# Mutating a minibinder against a reverse transcriptase RNase H-like domain

The target was a reverse transcriptase RNase H-like domain-containing protein from the Closterium peracerosum-strigosum-littorale complex, possibly just one domain of it.

Target sequence: MSPPVLRISDPNRPYEFVTDVSDIAIGAVLLKDFGDGLQPVAYESRKLQGAEKNYAVHDKEMLAIVHAFKTWRCCLTGADVTVRTDHKSLQYLRAQPNLNPRQIRWLDFLESNFHYTITYKRGANNIADALTRPTVHTAAILIAQSNPLLT

Starting binder, 69 residues: DKELKKEILKLFKTNKEIRLGGYAYLILAMMKEKGSKDFSGLTNEELMSLAADAFAKEVKKELEKIKNQ

Backbone model:
Amino acid sequence: MSPPVLRISDPNRPYEFVTDVSDIAIGAVLLKDFGDGLQPVAYESRKLQGAEKNYAVHDKEMLAIVHAFKTWRCCLTGADVTVRTDHKSLQYLRAQPNLNPRQIRWLDFLESNFHYTITYKRGANNIADALTRPTVHTAAILIAQSNPLLT
Amino acid sequence: DKELKKEILKLFKTNKEIRLGGYAYLILAMMKEKGSKDFSGLTNEELMSLAADAFAKEVKKELEKIKNQ
Repeated sequence: MSPPVLRISDPNRPYEFVTDVSDIAIGAVLLKDFGDGLQPVAYESRKLQGAEKNYAVHDKEMLAIVHAFKTWRCCLTGADVTVRTDHKSLQYLRAQPNLNPRQIRWLDFLESNFHYTITYKRGANNIADALTRPTVHTAAILIAQSNPLLT
Repeated sequence: DKELKKEILKLFKTNKEIRLGGYAYLILAMMKEKGSKDFSGLTNEELMSLAADAFAKEVKKELEKIKNQ
């Protein structure tokens, strides 16, 4: 028995997700803005396995996108999905003439099952980008200035 | 530390980028577990409180680094 996705009954709430890729793992954070800014709804993370560890960065990024769609298929099917990436070439996947067989299979899966847009975002205003910013340092400085007793 | 968390929550209310950082550190802390997690049952206040707990651990470390410079 498949549980229903809690957000499926809200057709005016498009989904966003961002991917997070490293040498050892892929992941994604599912996001939604309920009226007061983006917040996380779900996350998924897994280790790279076998040949995946040796994929080029482009293929690891694409794998993360495919994995997110598979993981959240029940809520993303029929939704309007924005995928945010810091890998610029992924915006043009549909137009690229030199896709390898793996990329073709992944693209066919995505195009056959989902309505989505891939948007390049260089380091601005999303959860994955926040992990690369010195927000902890900035917060510490502001707190030390306003309440030195906490130091 | 209750006082540190209070200051962090004040920052979350007035600074979207710091709040997103809090959310990111909450997610990072949970990424050590393989699987999926659903936050849809939480109010905005509950989510911010969890994020503040995760963020406070990192801010406390950073305050100690600043103190030792």

The site had two main parts. The binder's first and third helices lay against a largely nonpolar helical stretch of the target, from T135 to L150. Its second helix and the following loop met a target strand running from Q39 to S45.

All structures were computed, not measured, and every effect rests on a prediction model's rating of the interface. Each mutant was built from and compared with the reference, the best binder up to that point.

## E7->M/S40->M/V59->A

Binder E7, in the first helix, rested on target I143 and L150. Loop residue S40 grazed target V41, and V59, in the third helix, sat against target A140. The mutant was predicted to diminish binding and had no reliable pose. Shrinking V59 may have cost packing, but the mutations could not be separated.

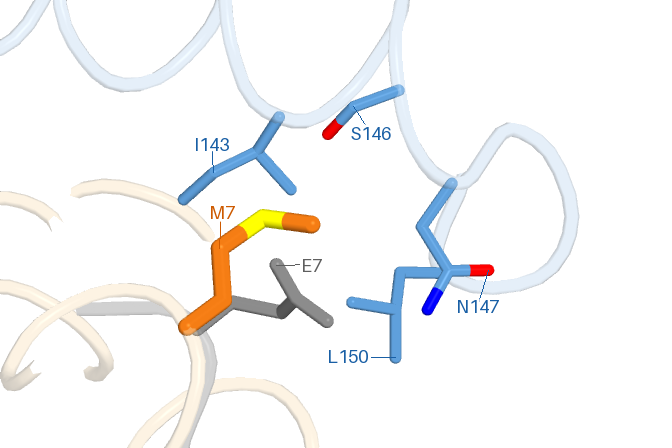
E7->M overlaid on the reference pose near I143 and L150, with the old side chain gray, the new one orange and target residues blue. Each close-up shows one of several predicted models, with close polar atoms joined by dashes; only those that persist from model to model count as bonds in the text.

## L11->V/E17->P/S40->K

The binder's L11 nestled against target A139, L142 and I143, while E17 and S40 only brushed target T135 and V41, respectively. These mutations were predicted to diminish binding, and the placement became uncertain. Valine's shorter reach or proline's disruption of the second helix could have been responsible.

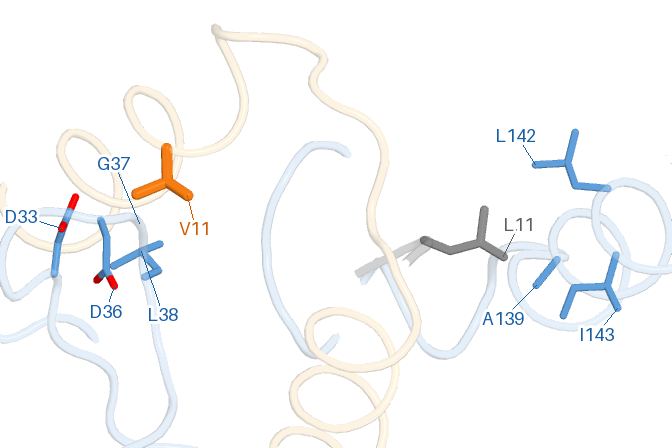
L11->V overlaid on the reference pose near target A139, L142 and I143.

## K37->F

In the binder's loop, K37 leaned on target Y43, and their backbones were hydrogen-bonded. Phenylalanine was predicted to diminish binding. With no trustworthy pose, the contacts offered no explanation.

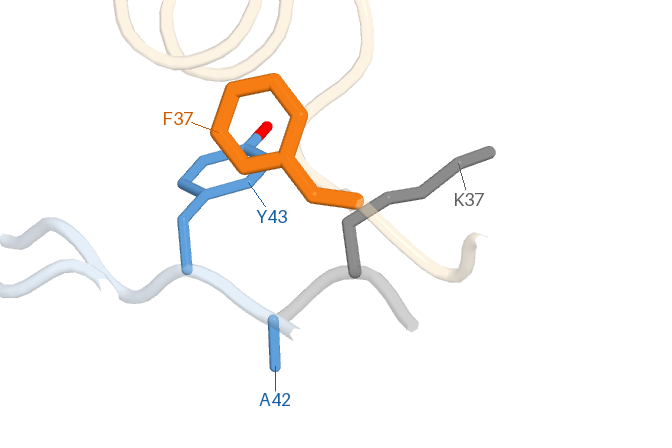
K37->F overlaid on the reference pose beside target A42 and Y43.

## I18->V/L28->F/I66->Q

Binder I18 touched target A139, L28 had no consistent partner, and I66 covered target A140 and I141. Together the mutations were predicted to diminish binding, leaving the pose unresolved. Smaller or more polar side chains may have covered the target helix less well.

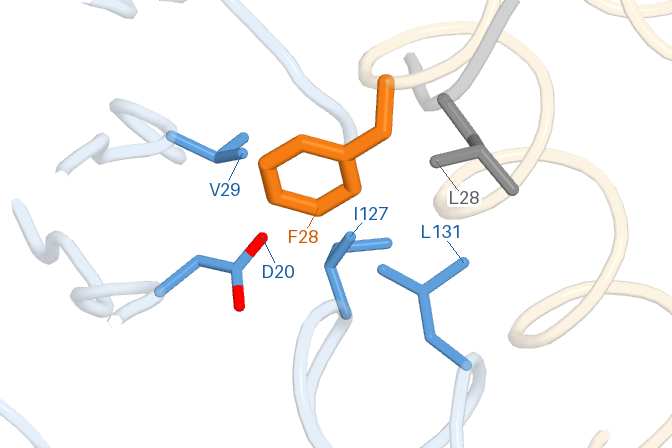
L28->F overlaid on the reference pose near target V29, I127 and L131.

## L20->Q

L20, in the binder's second helix, made only glancing contact with target L38. Glutamine was predicted to boost binding, and this mutant became the reference. Q20 settled against target G37, and binder S40 gained a backbone hydrogen bond with target V41. A polar amide probably suited the exposed backbone of this target loop better than leucine did.

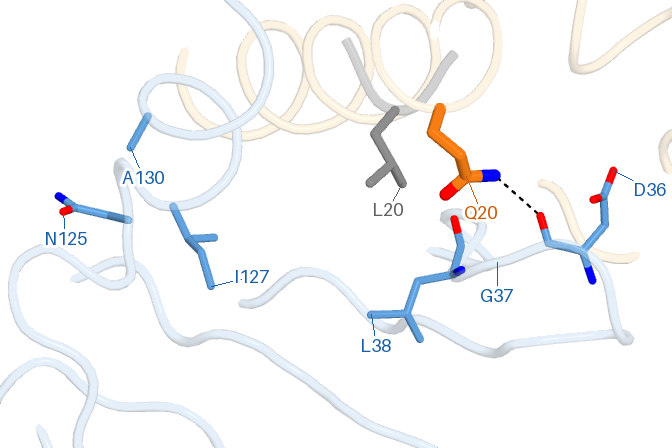
L20->Q beside target D36, G37 and L38.

## G21->A

The neighboring binder residue, G21, skimmed target T132 and T135. Adding a methyl group was predicted to diminish binding. A21 pressed on T135, but binder F55 lost its contact there, while binder E7 gained contacts with target S146 and N147. The helices may have shifted, though these contacts did not clearly explain the loss.

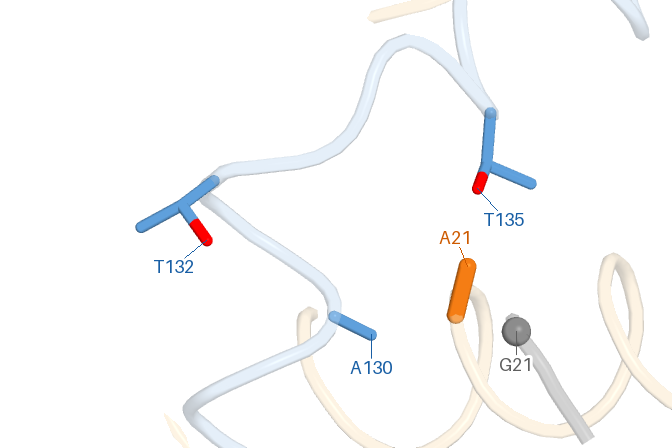
G21->A near target T132 and T135.

## E7->I

Binder E7 lay along target I143 and L150. The change to isoleucine was predicted to diminish binding. I7 kept I143 and reached target N147 in place of L150, while binder L11 came away from target A139 and L142. A branched side chain may have unseated the first helix despite its more nonpolar character.

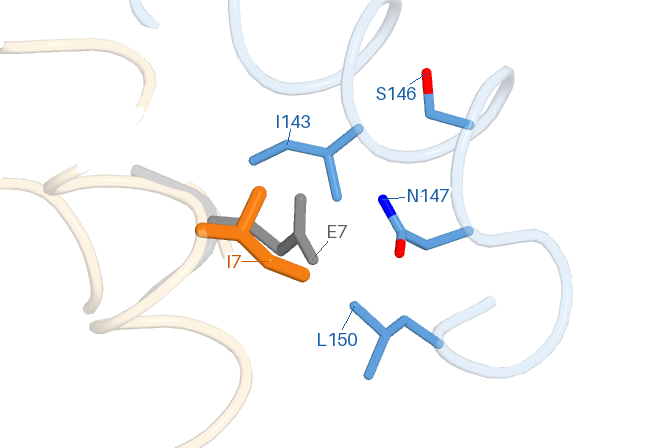
E7->I among target I143, N147 and L150.

## K34->R

K34, in the binder's loop, made a backbone hydrogen bond to target Y43 and rested on target S45. Although it kept the charge, arginine was predicted to diminish binding. R34 only grazed these and nearby residues, and the bond between binder S40 and target V41 disappeared. The broader guanidinium group perhaps disturbed the loop's alignment with the strand.

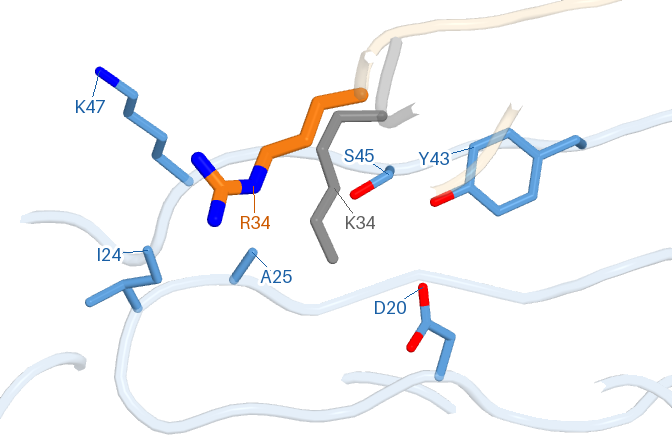
K34->R near target D20, Y43 and S45.

## K16->P/A24->E/K37->Y

In the second helix, binder K16 brushed target D36, and A24 brushed target A128 and T132. Binder K37 paired with the backbone of target Y43. This combination was predicted to diminish binding sharply, and no dependable pose emerged. A helical proline or a partly buried glutamate could have contributed.

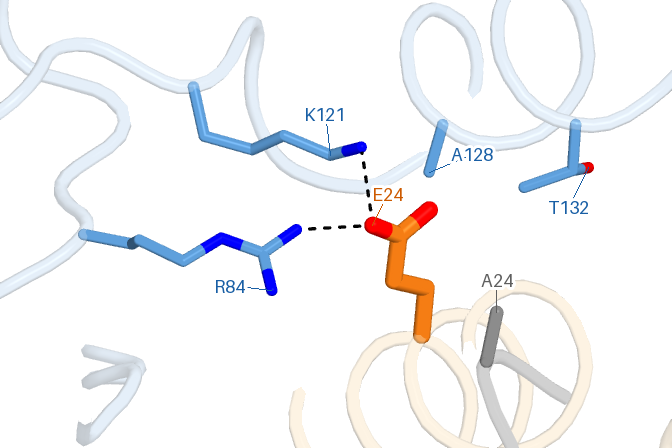
A24->E near target K121, A128 and T132.

## L4->M/Y25->S/K37->R

Binder L4 sat on target I143, Y25 covered target T132 and V136, and K37 lay against target Y43. The mutant was predicted to diminish binding greatly and could not be placed with confidence. Losing the aromatic ring of Y25 was one plausible cause, but it was not tested alone.

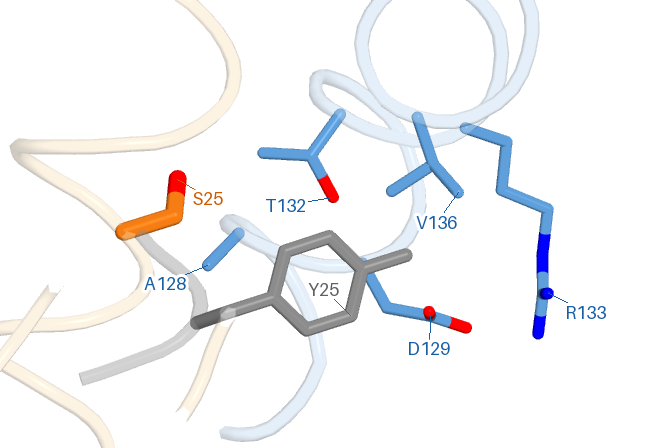
Y25->S overlaid on the reference pose near target T132 and V136.

## E3->Q/L28->M/L47->V

Binder E3 contacted target L150, and L28 now touched target A128. L47, in the third helix, lay over target Q39 and P40. Here the mutations were predicted to diminish binding by a wide margin, with the pose left in doubt. Valine is shorter and less helix-friendly than leucine, which may have mattered at position 47.

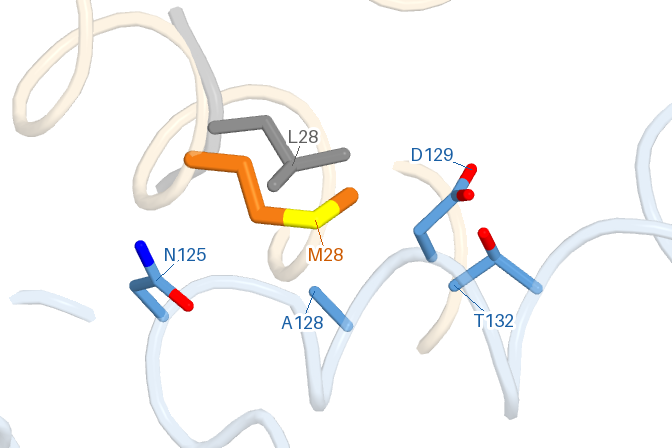
L28->M overlaid on the reference pose near target A128 and T132.

## A24->N/D38->W/K67->N

Binder A24 lightly touched target A128 and T132, loop residue D38 skirted target V41 and A42, and K67 rested on target T151. The trio was predicted to diminish binding. N24 met target I127 and hydrogen-bonded to T132, and N67 bonded to the backbone of T151. However, W38 found no steady partner, and binder S40 lost its bond to V41. The new polar contacts may not have made up for weaker strand pairing.

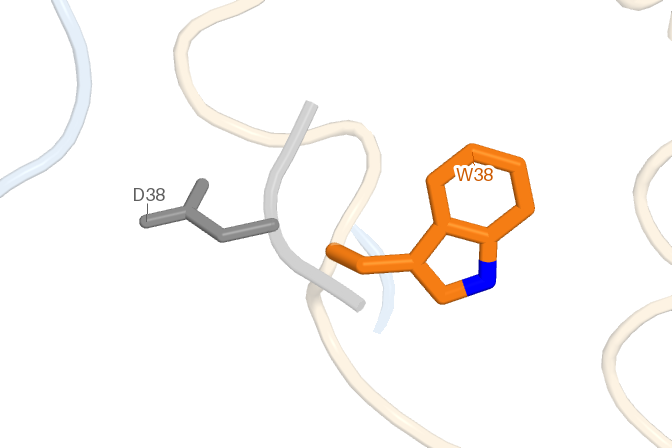
D38->W, with the old binder overlaid on the new pose and no target residue close enough to draw.

## K16->H

Binder K16 was just within reach of target D36. Histidine was predicted to diminish binding, even though it formed a hydrogen bond to the D36 backbone. Giving up a positive charge near the aspartate may have cost more than that bond returned.

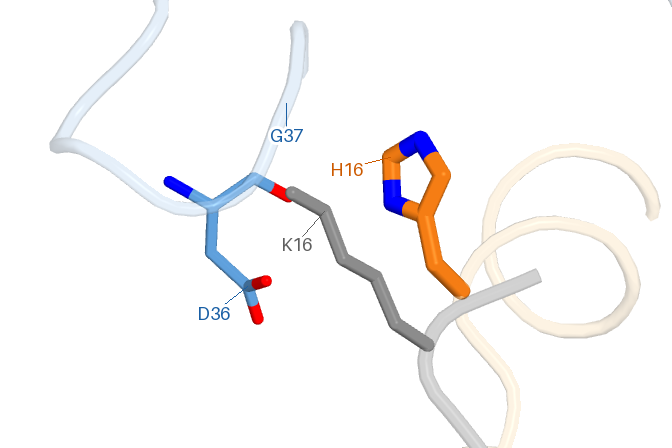
K16->H beside target D36 and G37.

## G35->K

G35, in the binder's loop, shared a backbone hydrogen bond with target S45. Lysine was predicted to boost binding, so the reference now carried Q20 and K35. K35 only grazed target Y43 and S45, but binder S36 gained a bond to the S45 backbone, and binder K37 stopped leaning on Y43. The benefit probably came from reshaping the loop more than from lysine's own contacts.

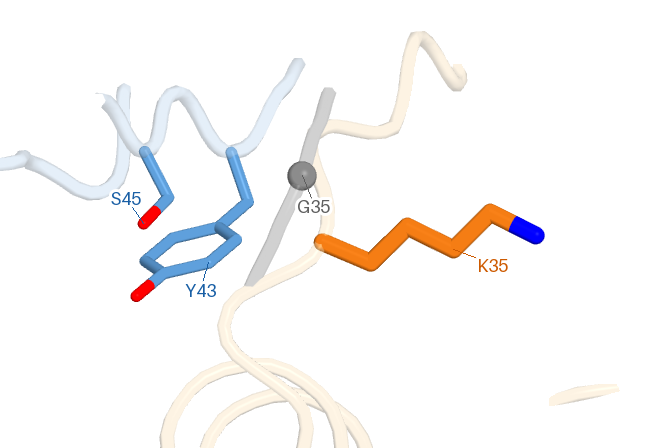
G35->K near target Y43 and S45.

## G21->A with K35 present

In this reference, binder G21 just reached target T135. Alanine was predicted to leave binding essentially unchanged and was not kept. A21 fitted against target T132 and T135, and binder I18 also met T135. This time binder F55 lost no contact, which may explain why the methyl group was tolerated.

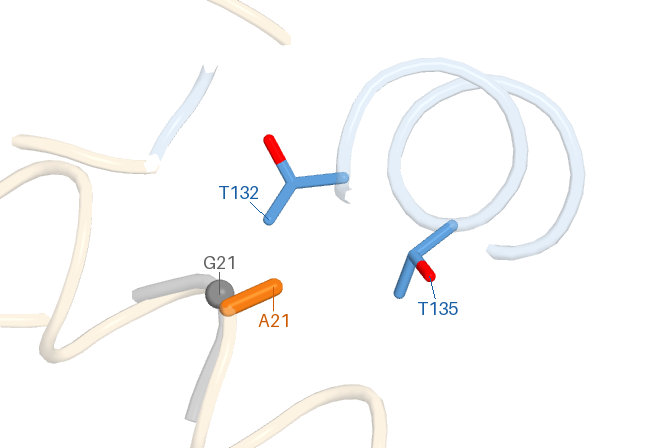
G21->A beside target T132 and T135.

## M30->F/K37->F/I66->L

Binder M30, in the second helix, rested on target Y43, whose backbone paired with binder K37. Binder I66 covered target A140 and I141. The three mutations were predicted to boost binding, and all entered the reference. Each position kept its partners, and binder F39 gained contact with target A42.

Aromatic packing of F30 on Y43 may have helped, as may leucine's preference for helices, but no mutation could be credited individually. K37->F alone had been unfavorable in the starting binder, so either its effect depended on context or the others outweighed it.

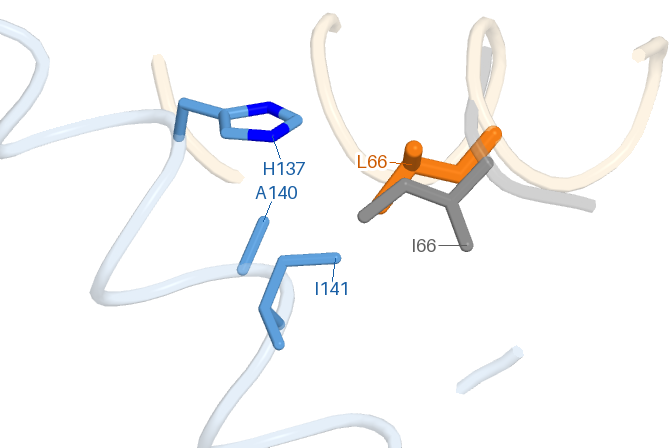
I66->L near target H137, A140 and I141.

## L4->A

L4, near the start of the binder's first helix, packed against target I143. Trimming it to alanine was predicted to diminish binding severely. A4 lost I143 and merely brushed target L150, although binder I27 gained contact with target Y43. The leucine likely anchored this end of the helix.

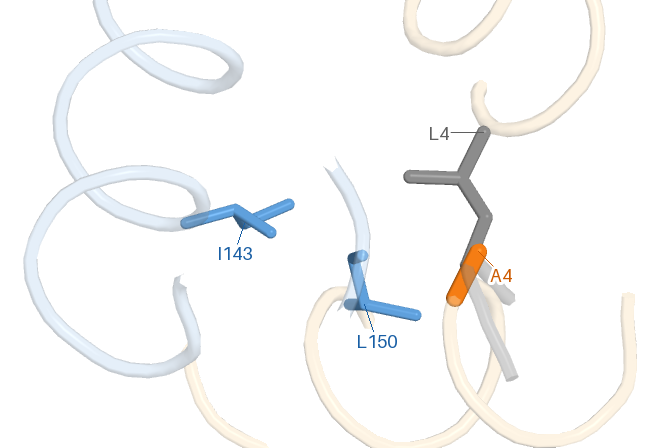
L4->A near target I143 and L150.

## The final binder

The best design carried L20->Q/M30->F/G35->K/K37->F/I66->L. It was predicted to bind far better than the starting binder, with a confidently modelled interface.

Final sequence: DKELKKEILKLFKTNKEIRQGGYAYLILAFMKEKKSFDFSGLTNEELMSLAADAFAKEVKKELEKLKNQ

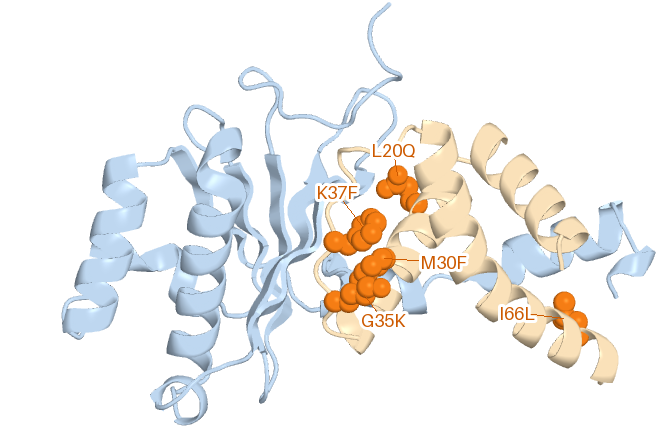
The final complex, with the target pale blue, the binder pale orange and side chains that differ from the start as orange spheres.

## What this target wants

Along the target helix from V136 to I143, the predictions favored nonpolar coverage. Binder L4 on target I143 had the clearest support. Binder L11, I18, Y25, F55, V59, L63 and L66 completed that surface, though none was tested alone. Binder E62 added a hydrogen bond to target H137, and glutamate was preferred to isoleucine at binder position 7.

Along the target strand, the predictions favored a loop whose backbone paired with target V41, Y43 and S45, through binder positions 40, 39, 37 and 36. Lysine was preferred to arginine at binder position 34, where it finally formed a salt bridge with target D20, and to glycine at 35. Binder Y23, I27, F39 and L47 covered target P40, while F30 and M31 covered target Y43. Beside the target's D36 to L38 loop, polar side chains suited the binder: K16, R19 in a salt bridge with D36, and Q20 bonded to the L38 backbone.

The predictions argued against shortening binder L4, loosening the strand pairing, or assuming that an extra hydrogen bond or a conservative swap must help.